# Editing an antibody Fv against a phage tail assembly protein

The target is a phage tail assembly protein from Bacillales: MSKNDVVMIELDRPRELRYGHKAIKRLLAMTGKDIENLSTEDLDLEDLEKYLYCGLLSDARDNNETLTLEQMEDLLDQAPSFAELIEKMNHALESAFGEMVEGNEPVGKQPKTKASPGKSR

The starting antibody, with its heavy chain (HC) and light chain (LC) each numbered sequentially: VH: QVQLVQSGAEVKKPGASVKVSCKASGYTFTRYYMHWVRQAPGQGLEWMGYIDLYNGNTKYNEKFKGKATMTSDTSASTAYMELSSLRSDDTAVYYCARSGRFFSAMDYWGQGTTVTVSS VL: DIVMTQSPSTLSASVGDRVTITCKASQSIRVFLAWYQQKPGKAPKLLISDAEILRSGVPSRFSGSGSGTEFTLTISSLQPDDFATYFCQQYLSRPFTFGQGTKLEIK

In silico complex, binder last:
């Protein structure tokens, strides 16, 4: 589940799909959503390109490329299948959401309870 | 080991209510949705709704609005579904099932809770 | 609501057979389709998500295909453990809906 998951997607070349803090901020700005609405319920299918675009920006930067939203239609057509695109996107987003939830919880968040993590150790 | 363990079978009279529990273990409870799915005897599966375990928001199949109420207790890693004003046609097995937030199928299911409504 | 229609409703087959179950959506659901297996008295088990992605621990004799409105689940060489009821389910649009099920029986 955790930190060892590098999500790679096959396009014109293998590209890393990653939602760091910058990518998430941009995605929320481009979709007009907040973190609580970043979910299947609120997903507009037209937003799929925006989701994938934001997740690919760090790879583009690391490879000295400028990636634009206008390029996404042609780029994504190179994927092995749409199902594979969606599976990879889900994996990367779920990982990022988990990190944001844990990182953004208020200081008194723990008591998750009686069987607190420290106890079930 | 992802596991969802539901409360035991219930026998109720018409007009009563019932609250089914679904206790999760083996994963971070608040990262997922919890769905409720019913299966009447000899019938197929019917999606009733879900609760977003991060923020408590619910979405119901319109058919079950007013009948079902979905809640959670994060400190107990437990989701609940209450059925009110029970009728004989509410007799079914009720499943909890989790999903991720993004384009996700229900990957782990509880064992089901049989609710029988009879006079 | 998106209606999911499975065929056949019942399928009789022998161990070793190749079987195919189909699921048709009343409007496009792109690839947002799952297949579940359910044995009597048990909860459904997720086999395939996103029309074609085999879940971890599911035998490779299971495969899925399709997009848009027509989808198939194929078992390439039927085993005794595969006699069960199979459901498709769409998760593009609420309410999420299941097909009526296909019961796979021993011939």
């Amino acid at each position: 589940m955790s930190k060892n998951d590098v999500v790679m997607i096959e396009l014109d070349r293998p590209r890393e799909l990653r939602y760091g803090h910058k990518a998430i901020k941009r995605l929320l700005a481009m979709t007009g959503k907040d973190i609580e609405n970043l979910s299947t319920e609120d997903l507009d299918l037209e937003d799929l390109e925006k989701y994938l675009y934001c997740g690919l920006l760090s790879d583009a930067r690391d490879n000295n490329e400028t990636l634009t939203l206008e390029q996404m239609e042609d780029l994504l057509d190179q994927a092995p299948s749409f199902a594979e695109l969606i599976e990879k996107m889900n994996h990367a987003l779920e990982s990022a959401f988990g990190e944001m939830v844990e990182g953004n919880e208020p200081v008194g968040k723990q008591p998750k309870t009686k069987a607190s993590p420290g106890k079930s150790r | 080991q992802v596991q969802l363990v539901q409360s035991g079978a219930e026998v109720k009279k018409p007009g009563a209510s019932v609250k089914v529990s679904c206790k999760a273990s083996g994963y971070t409870f608040t990262r997922y949705y919890m769905h409720w799915v019913r299966q009447a005897p000899g019938q197929g599966l019917e999606w009733m709704g879900y609760i977003d375990l991060y923020n408590g928001n619910t979405k119901y199949n319109e058919k079950f609005k007013g009948k079902a109420t979905m809640t959670s207790d994060t400190s107990a890693s437990t989701a609940y579904m209450e059925l009110s004003s029970l009728r004989s046609d509410d007799t079914a097995v009720y499943y909890c099932a989790r999903s991720g937030r993004f384009f996700s199928a229900m990957d782990y299911w509880g064992q089901g809770t049989t609710v029988t409504v009879s006079s | 609501d998106i209606v999911m229609t499975q065929s056949p409703s019942t399928l009789s087959a022998s161990v070793g057979d190749r079987v195919t179950i189909t699921c048709k959506a009343s409007q496009s659901i792109r690839v947002f389709l799952a297949w579940y297996q359910q044995k009597p008295g048990k909860a459904p088990k997720l086999l395939i998500s996103d029309a074609e992605i085999l879940r971890s621990g599911v035998p490779s004799r299971f495969s899925g295909s399709g997009s848009g409105t027509e989808f198939t689940l194929t078992i390439s060489s039927l085993q005794p453990d595969d006699f069960a009821t199979y459901f498709c389910q769409q998760y593009l649009s609420r309410p999420f809906t299941f097909g009526q099920g296909t019961k796979l029986e021993i011939k």

All structures and effects described here come from computation, and none has been measured in an experiment.

## 1. HC Tyr54→Arg

What happens when arginine replaces this CDR-H2 tyrosine? Computed binding drops sharply. The tyrosine rests against target Phe97 and Val101, whereas the arginine turns to target Glu36 and hydrogen-bonds to its backbone. The pose shifts, and although new contacts form elsewhere, HC Phe102 loses its hold on target Glu94. The nonpolar patch probably suits a ring better than a charge, and Tyr54 stays.

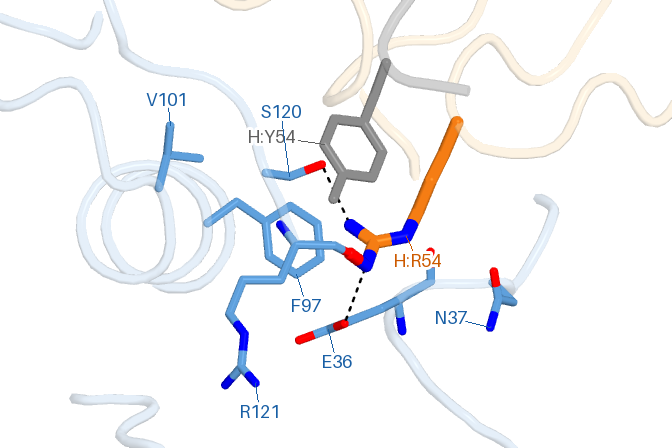
HC Tyr54→Arg, with the old side chain in gray, the new one in orange, and target residues including Glu36, Phe97 and Val101 in blue. Here and below, any dashes link polar atoms that lie close in one sampled model; only those that persist from model to model count as bonds in the text.

## 2. HC Arg101→His

Can histidine stand in for this CDR-H3 arginine? The predicted loss is large. Arg101 hydrogen-bonds to the backbone of target Glu36, lies against target Phe97, and bonds through its own backbone to target Glu94. With histidine, the complex cannot be modelled reliably. A shorter, mostly neutral side chain may be unable to span this site.

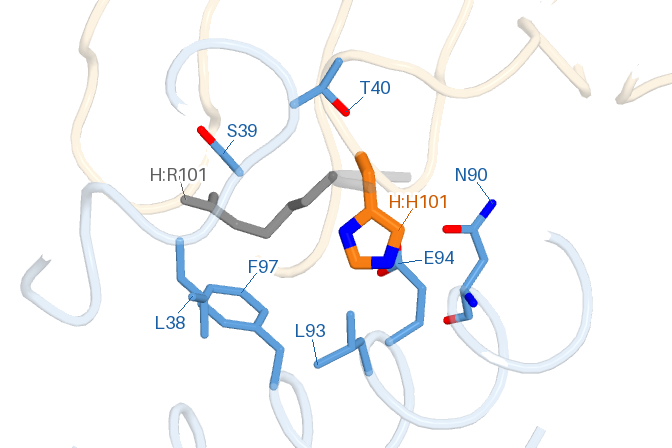
HC Arg101→His, laid onto the earlier design's pose near target Leu38, Glu94 and Phe97.

## 3. HC Arg101→Lys

What about lysine, which keeps the positive charge? The predicted effect is strongly negative, and no dependable binding arrangement emerges. Charge alone therefore seems insufficient. Lysine lacks arginine's flat guanidinium group, which may matter for bonding to the target backbone at Glu36.

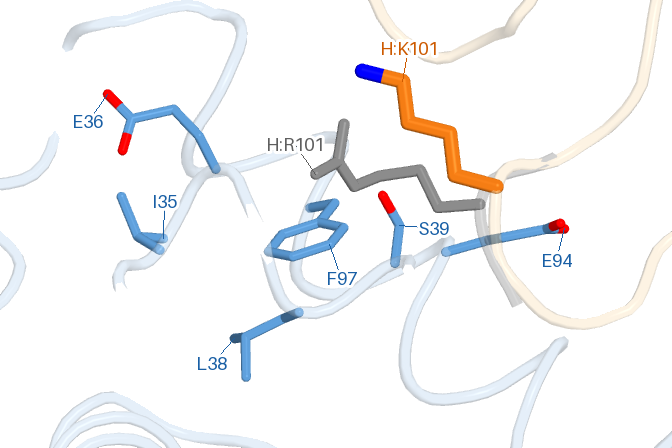
HC Arg101→Lys beside target Glu36, Glu94 and Phe97.

## 4. HC Arg101→Thr

How does a small polar residue fare here? Computed binding falls a long way, and the antibody's placement is uncertain. Threonine can donate a hydrogen bond, but it is probably too short to reach both Glu36 and Phe97 on the target.

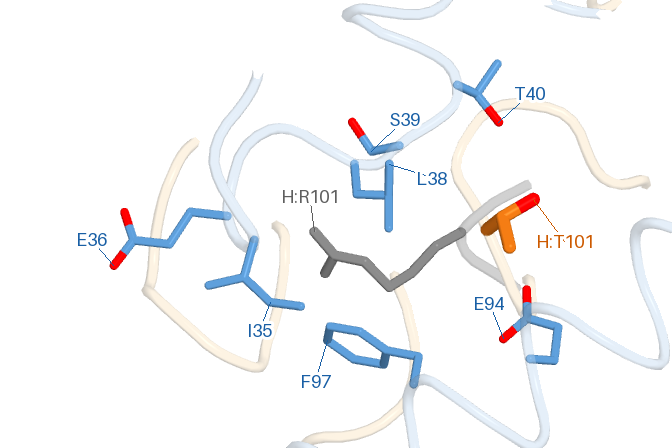
HC Arg101→Thr, superimposed on the earlier design's pose with target Glu36, Glu94 and Phe97.

## 5. LC Glu52→Arg

What does reversing this CDR-L2 charge do? Computed binding goes down. Like the glutamate, the arginine hydrogen-bonds to target Ser81 and touches Ala83, and it adds a salt bridge to target Glu84. Elsewhere, the heavy chain gains hydrogen bonds while LC Arg30 loses contact with target Phe82. These contacts do not readily explain the loss. The working design keeps Glu52.

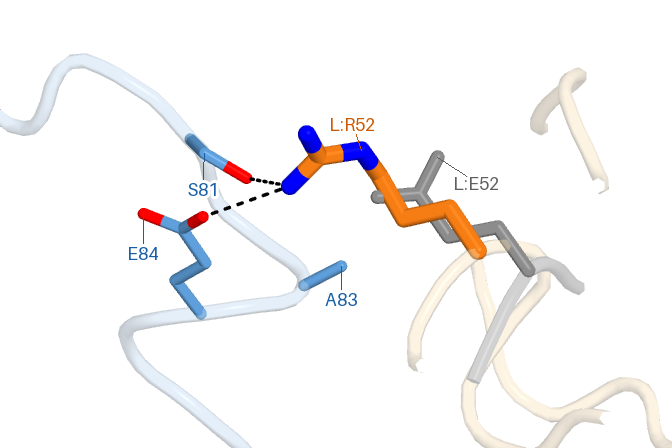
LC Glu52→Arg with target Ser81, Ala83 and Glu84.

## 6. HC Arg101→Tyr

Could tyrosine, with its flat ring and hydroxyl group, do the arginine's job? This candidate brings a large predicted loss and yields no trustworthy structure. Since histidine, lysine and threonine behave similarly, the site appears to need arginine's combination of reach, shape and hydrogen bonding. HC Arg101 remains.

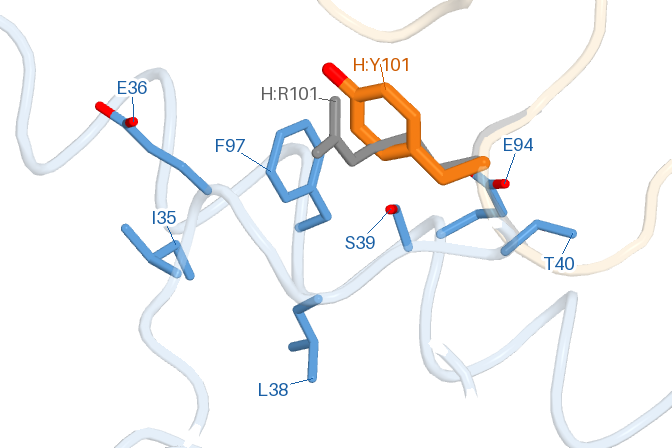
HC Arg101→Tyr, placed on the earlier design's pose near target Glu36, Glu94 and Phe97.

## 7. HC Gly100→Arg

What if a CDR-H3 glycine becomes a long, positive residue? Computed binding declines steeply. Gly100 only grazes target Glu94, and although arginine could in principle pair with that acid, no reliable complex is predicted. The loop may need glycine's small size or backbone freedom, so the edit is dropped.

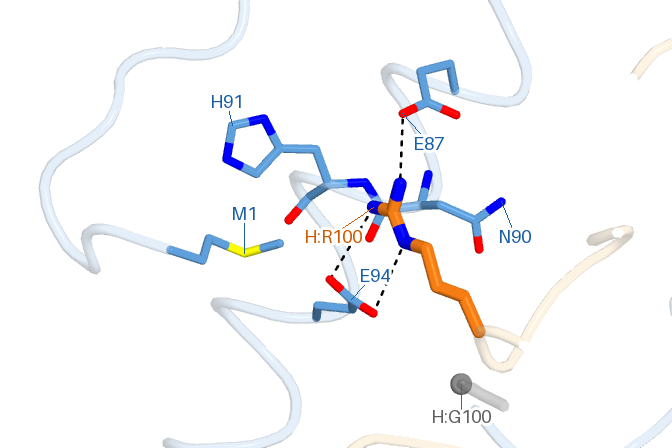
HC Gly100→Arg with target Glu87, Asn90, His91 and Glu94.

## 8. HC Phe102→Arg

How does CDR-H3 respond when this phenylalanine becomes arginine? The result is a heavy predicted loss. Phe102 nestles among target Leu38, Ser39, Leu93, Glu94 and Phe97, while its backbone bonds to target Asn90 and Glu94. The candidate cannot be placed with confidence, plausibly because burying a charge in this largely nonpolar pocket is costly. The working design is still the starting one.

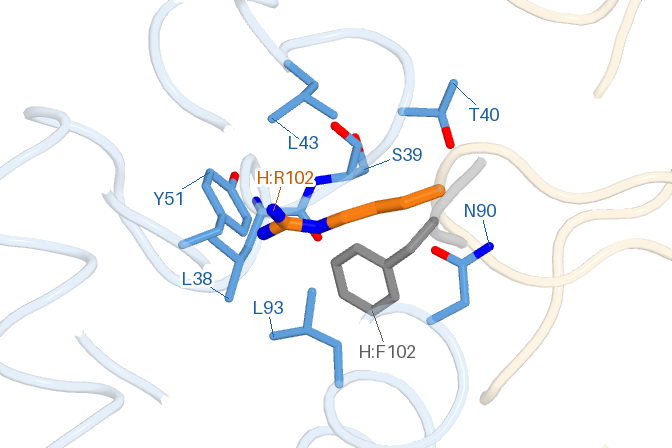
HC Phe102→Arg, overlaid on the earlier design's pose among target Leu38, Ser39, Asn90 and Leu93.

## 9. LC Arg30→Ile

What follows from putting isoleucine in place of this CDR-L1 arginine? Computed binding goes up. The arginine touches target Phe82, while the isoleucine reaches target Leu45 as well, suggesting that a branched hydrocarbon better matches this greasy surface. LC Phe32 also picks up target Leu48, and new hydrogen bonds link HC Asn55 to the backbone of target Glu36 and HC Ser104 to target Glu94. The edit joins the working design.

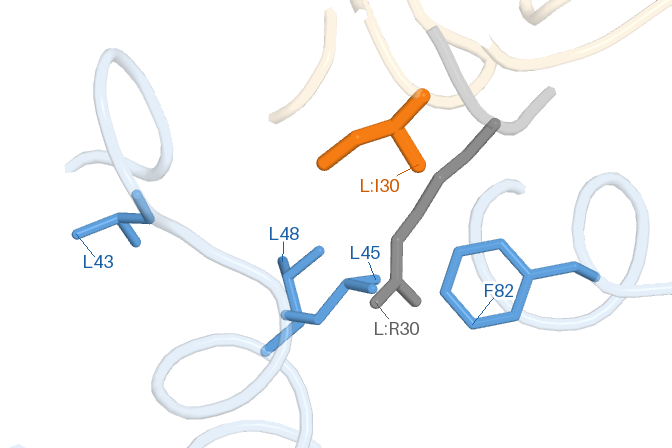
LC Arg30→Ile with target Leu43, Leu45, Leu48 and Phe82.

## 10. HC Tyr54→Arg

How does this edit behave with LC Ile30 in place? Its predicted effect is again negative. This time the arginine keeps contact with target Val101, but it still gives up Phe97. HC Asn55 loses its bond to target Glu36, HC Arg31 leaves target Val101, and LC Asp50 comes close to the like-charged target Glu87. Losing Phe97 is common to both attempts, which suggests that the aromatic contact matters. The tyrosine is retained.

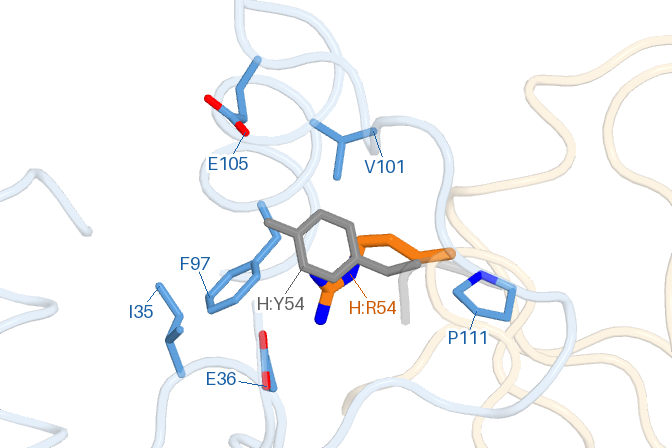
HC Tyr54→Arg with target Glu36, Phe97, Val101 and Pro111.

## 11. HC Ser104→Leu

What comes of trading this CDR-H3 serine for leucine? The predicted gain is large. Serine hydrogen-bonds to target Asn90 and Glu94, whereas leucine leans against target Glu41.

The neighbouring contacts also rearrange. HC Phe102 gains a backbone hydrogen bond to target Thr40 and settles against Asn90, while the backbone of HC Phe103 switches from target Thr40 to Glu94. HC Asn55 loses its bond to target Glu36. The benefit may come from this reseating of the loop as much as from leucine's own contact. The working design now carries LC Arg30→Ile/HC Ser104→Leu.

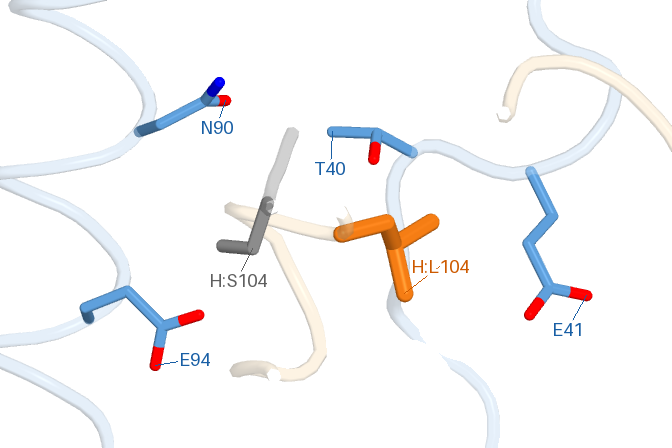
HC Ser104→Leu with target Thr40, Glu41, Asn90 and Glu94.

## 12. LC Leu92→Ile

Does moving the branch point of this CDR-L3 side chain matter? Computed binding stays about level. Isoleucine no longer rests against target Asp42, but the hydrogen bond between their backbones survives and may be the more important interaction. The working design keeps leucine.

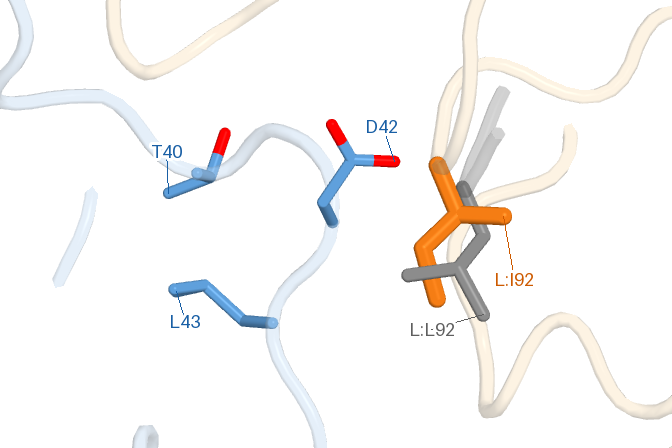
LC Leu92→Ile beside target Thr40, Asp42 and Leu43.

## 13. HC Arg31→Lys

Can lysine replace this CDR-H1 arginine? The predicted effect is roughly neutral. Both residues contact target Gly98, Val101 and Glu102. Lysine exchanges a hydrogen bond to the backbone of target Glu94 for a salt bridge with Glu102, while HC Thr28 loses its contacts with that same glutamate. The changes seem to cancel, and the edit is not carried forward.

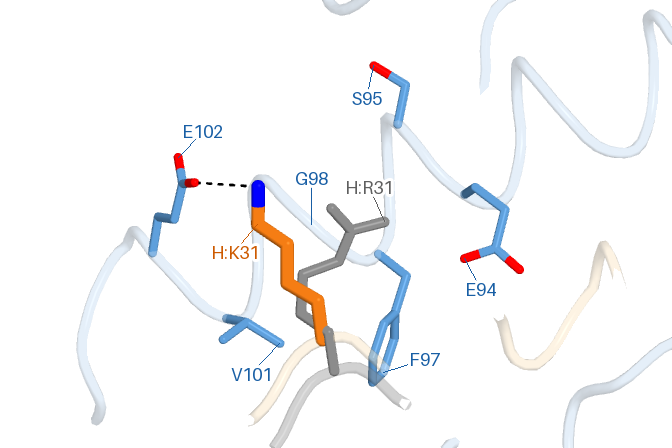
HC Arg31→Lys with target Glu94, Gly98, Val101 and Glu102.

## 14. LC Arg94→Gly

What happens when this CDR-L3 side chain is removed? Computed binding hardly moves. The salt bridge to target Glu41 disappears, but HC Lys59 forms one instead, which may compensate. HC Arg101 gains bonds to the target backbone at Leu38 and Thr40, while HC Leu104 and LC Leu92 lose their packing against target Glu41 and Asp42, respectively. Arg94 stays.

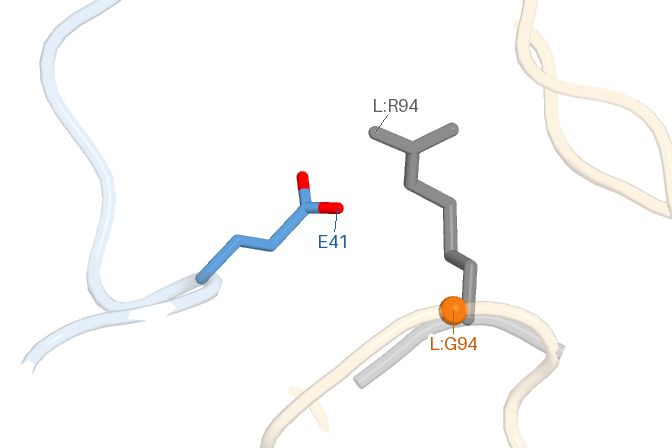
LC Arg94→Gly with target Glu41.

## What the predictions favor

The best design carries LC Arg30→Ile/HC Ser104→Leu, with a confidently modelled interface and a large predicted gain over the start: VH: QVQLVQSGAEVKKPGASVKVSCKASGYTFTRYYMHWVRQAPGQGLEWMGYIDLYNGNTKYNEKFKGKATMTSDTSASTAYMELSSLRSDDTAVYYCARSGRFFLAMDYWGQGTTVTVSS VL: DIVMTQSPSTLSASVGDRVTITCKASQSIIVFLAWYQQKPGKAPKLLISDAEILRSGVPSRFSGSGSGTEFTLTISSLQPDDFATYFCQQYLSRPFTFGQGTKLEIK

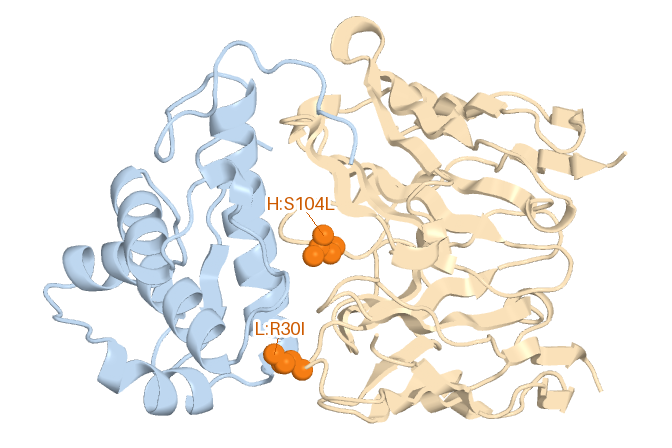
The final complex, with the target in pale blue, the binder in pale orange, and the side chains that differ from the start as orange spheres.

The predictions favor an interface centred on CDR-H3. HC Arg101 reaches the target backbone at Glu36, HC Phe102 fills the pocket around target Leu38, Leu93 and Phe97, and the loop's backbone bonds to target Thr40, Asn90 and Glu94. On either side, glycine is preferred to arginine at HC position 100, and leucine to serine at HC position 104.

Around that core, they favor an aromatic HC Tyr54 against target Phe97 and Val101, and a nonpolar LC Ile30 against target Leu45 and Phe82. HC position 31 and LC positions 92 and 94 tolerate the replacements tried.

They disfavor replacing HC Arg101, even with lysine. Although the target surface is rich in acidic residues, they also argue against adding positive charge on that basis alone: arginine at HC position 54, 100 or 102, or at LC position 52, lowers computed binding, even where it makes a new salt bridge.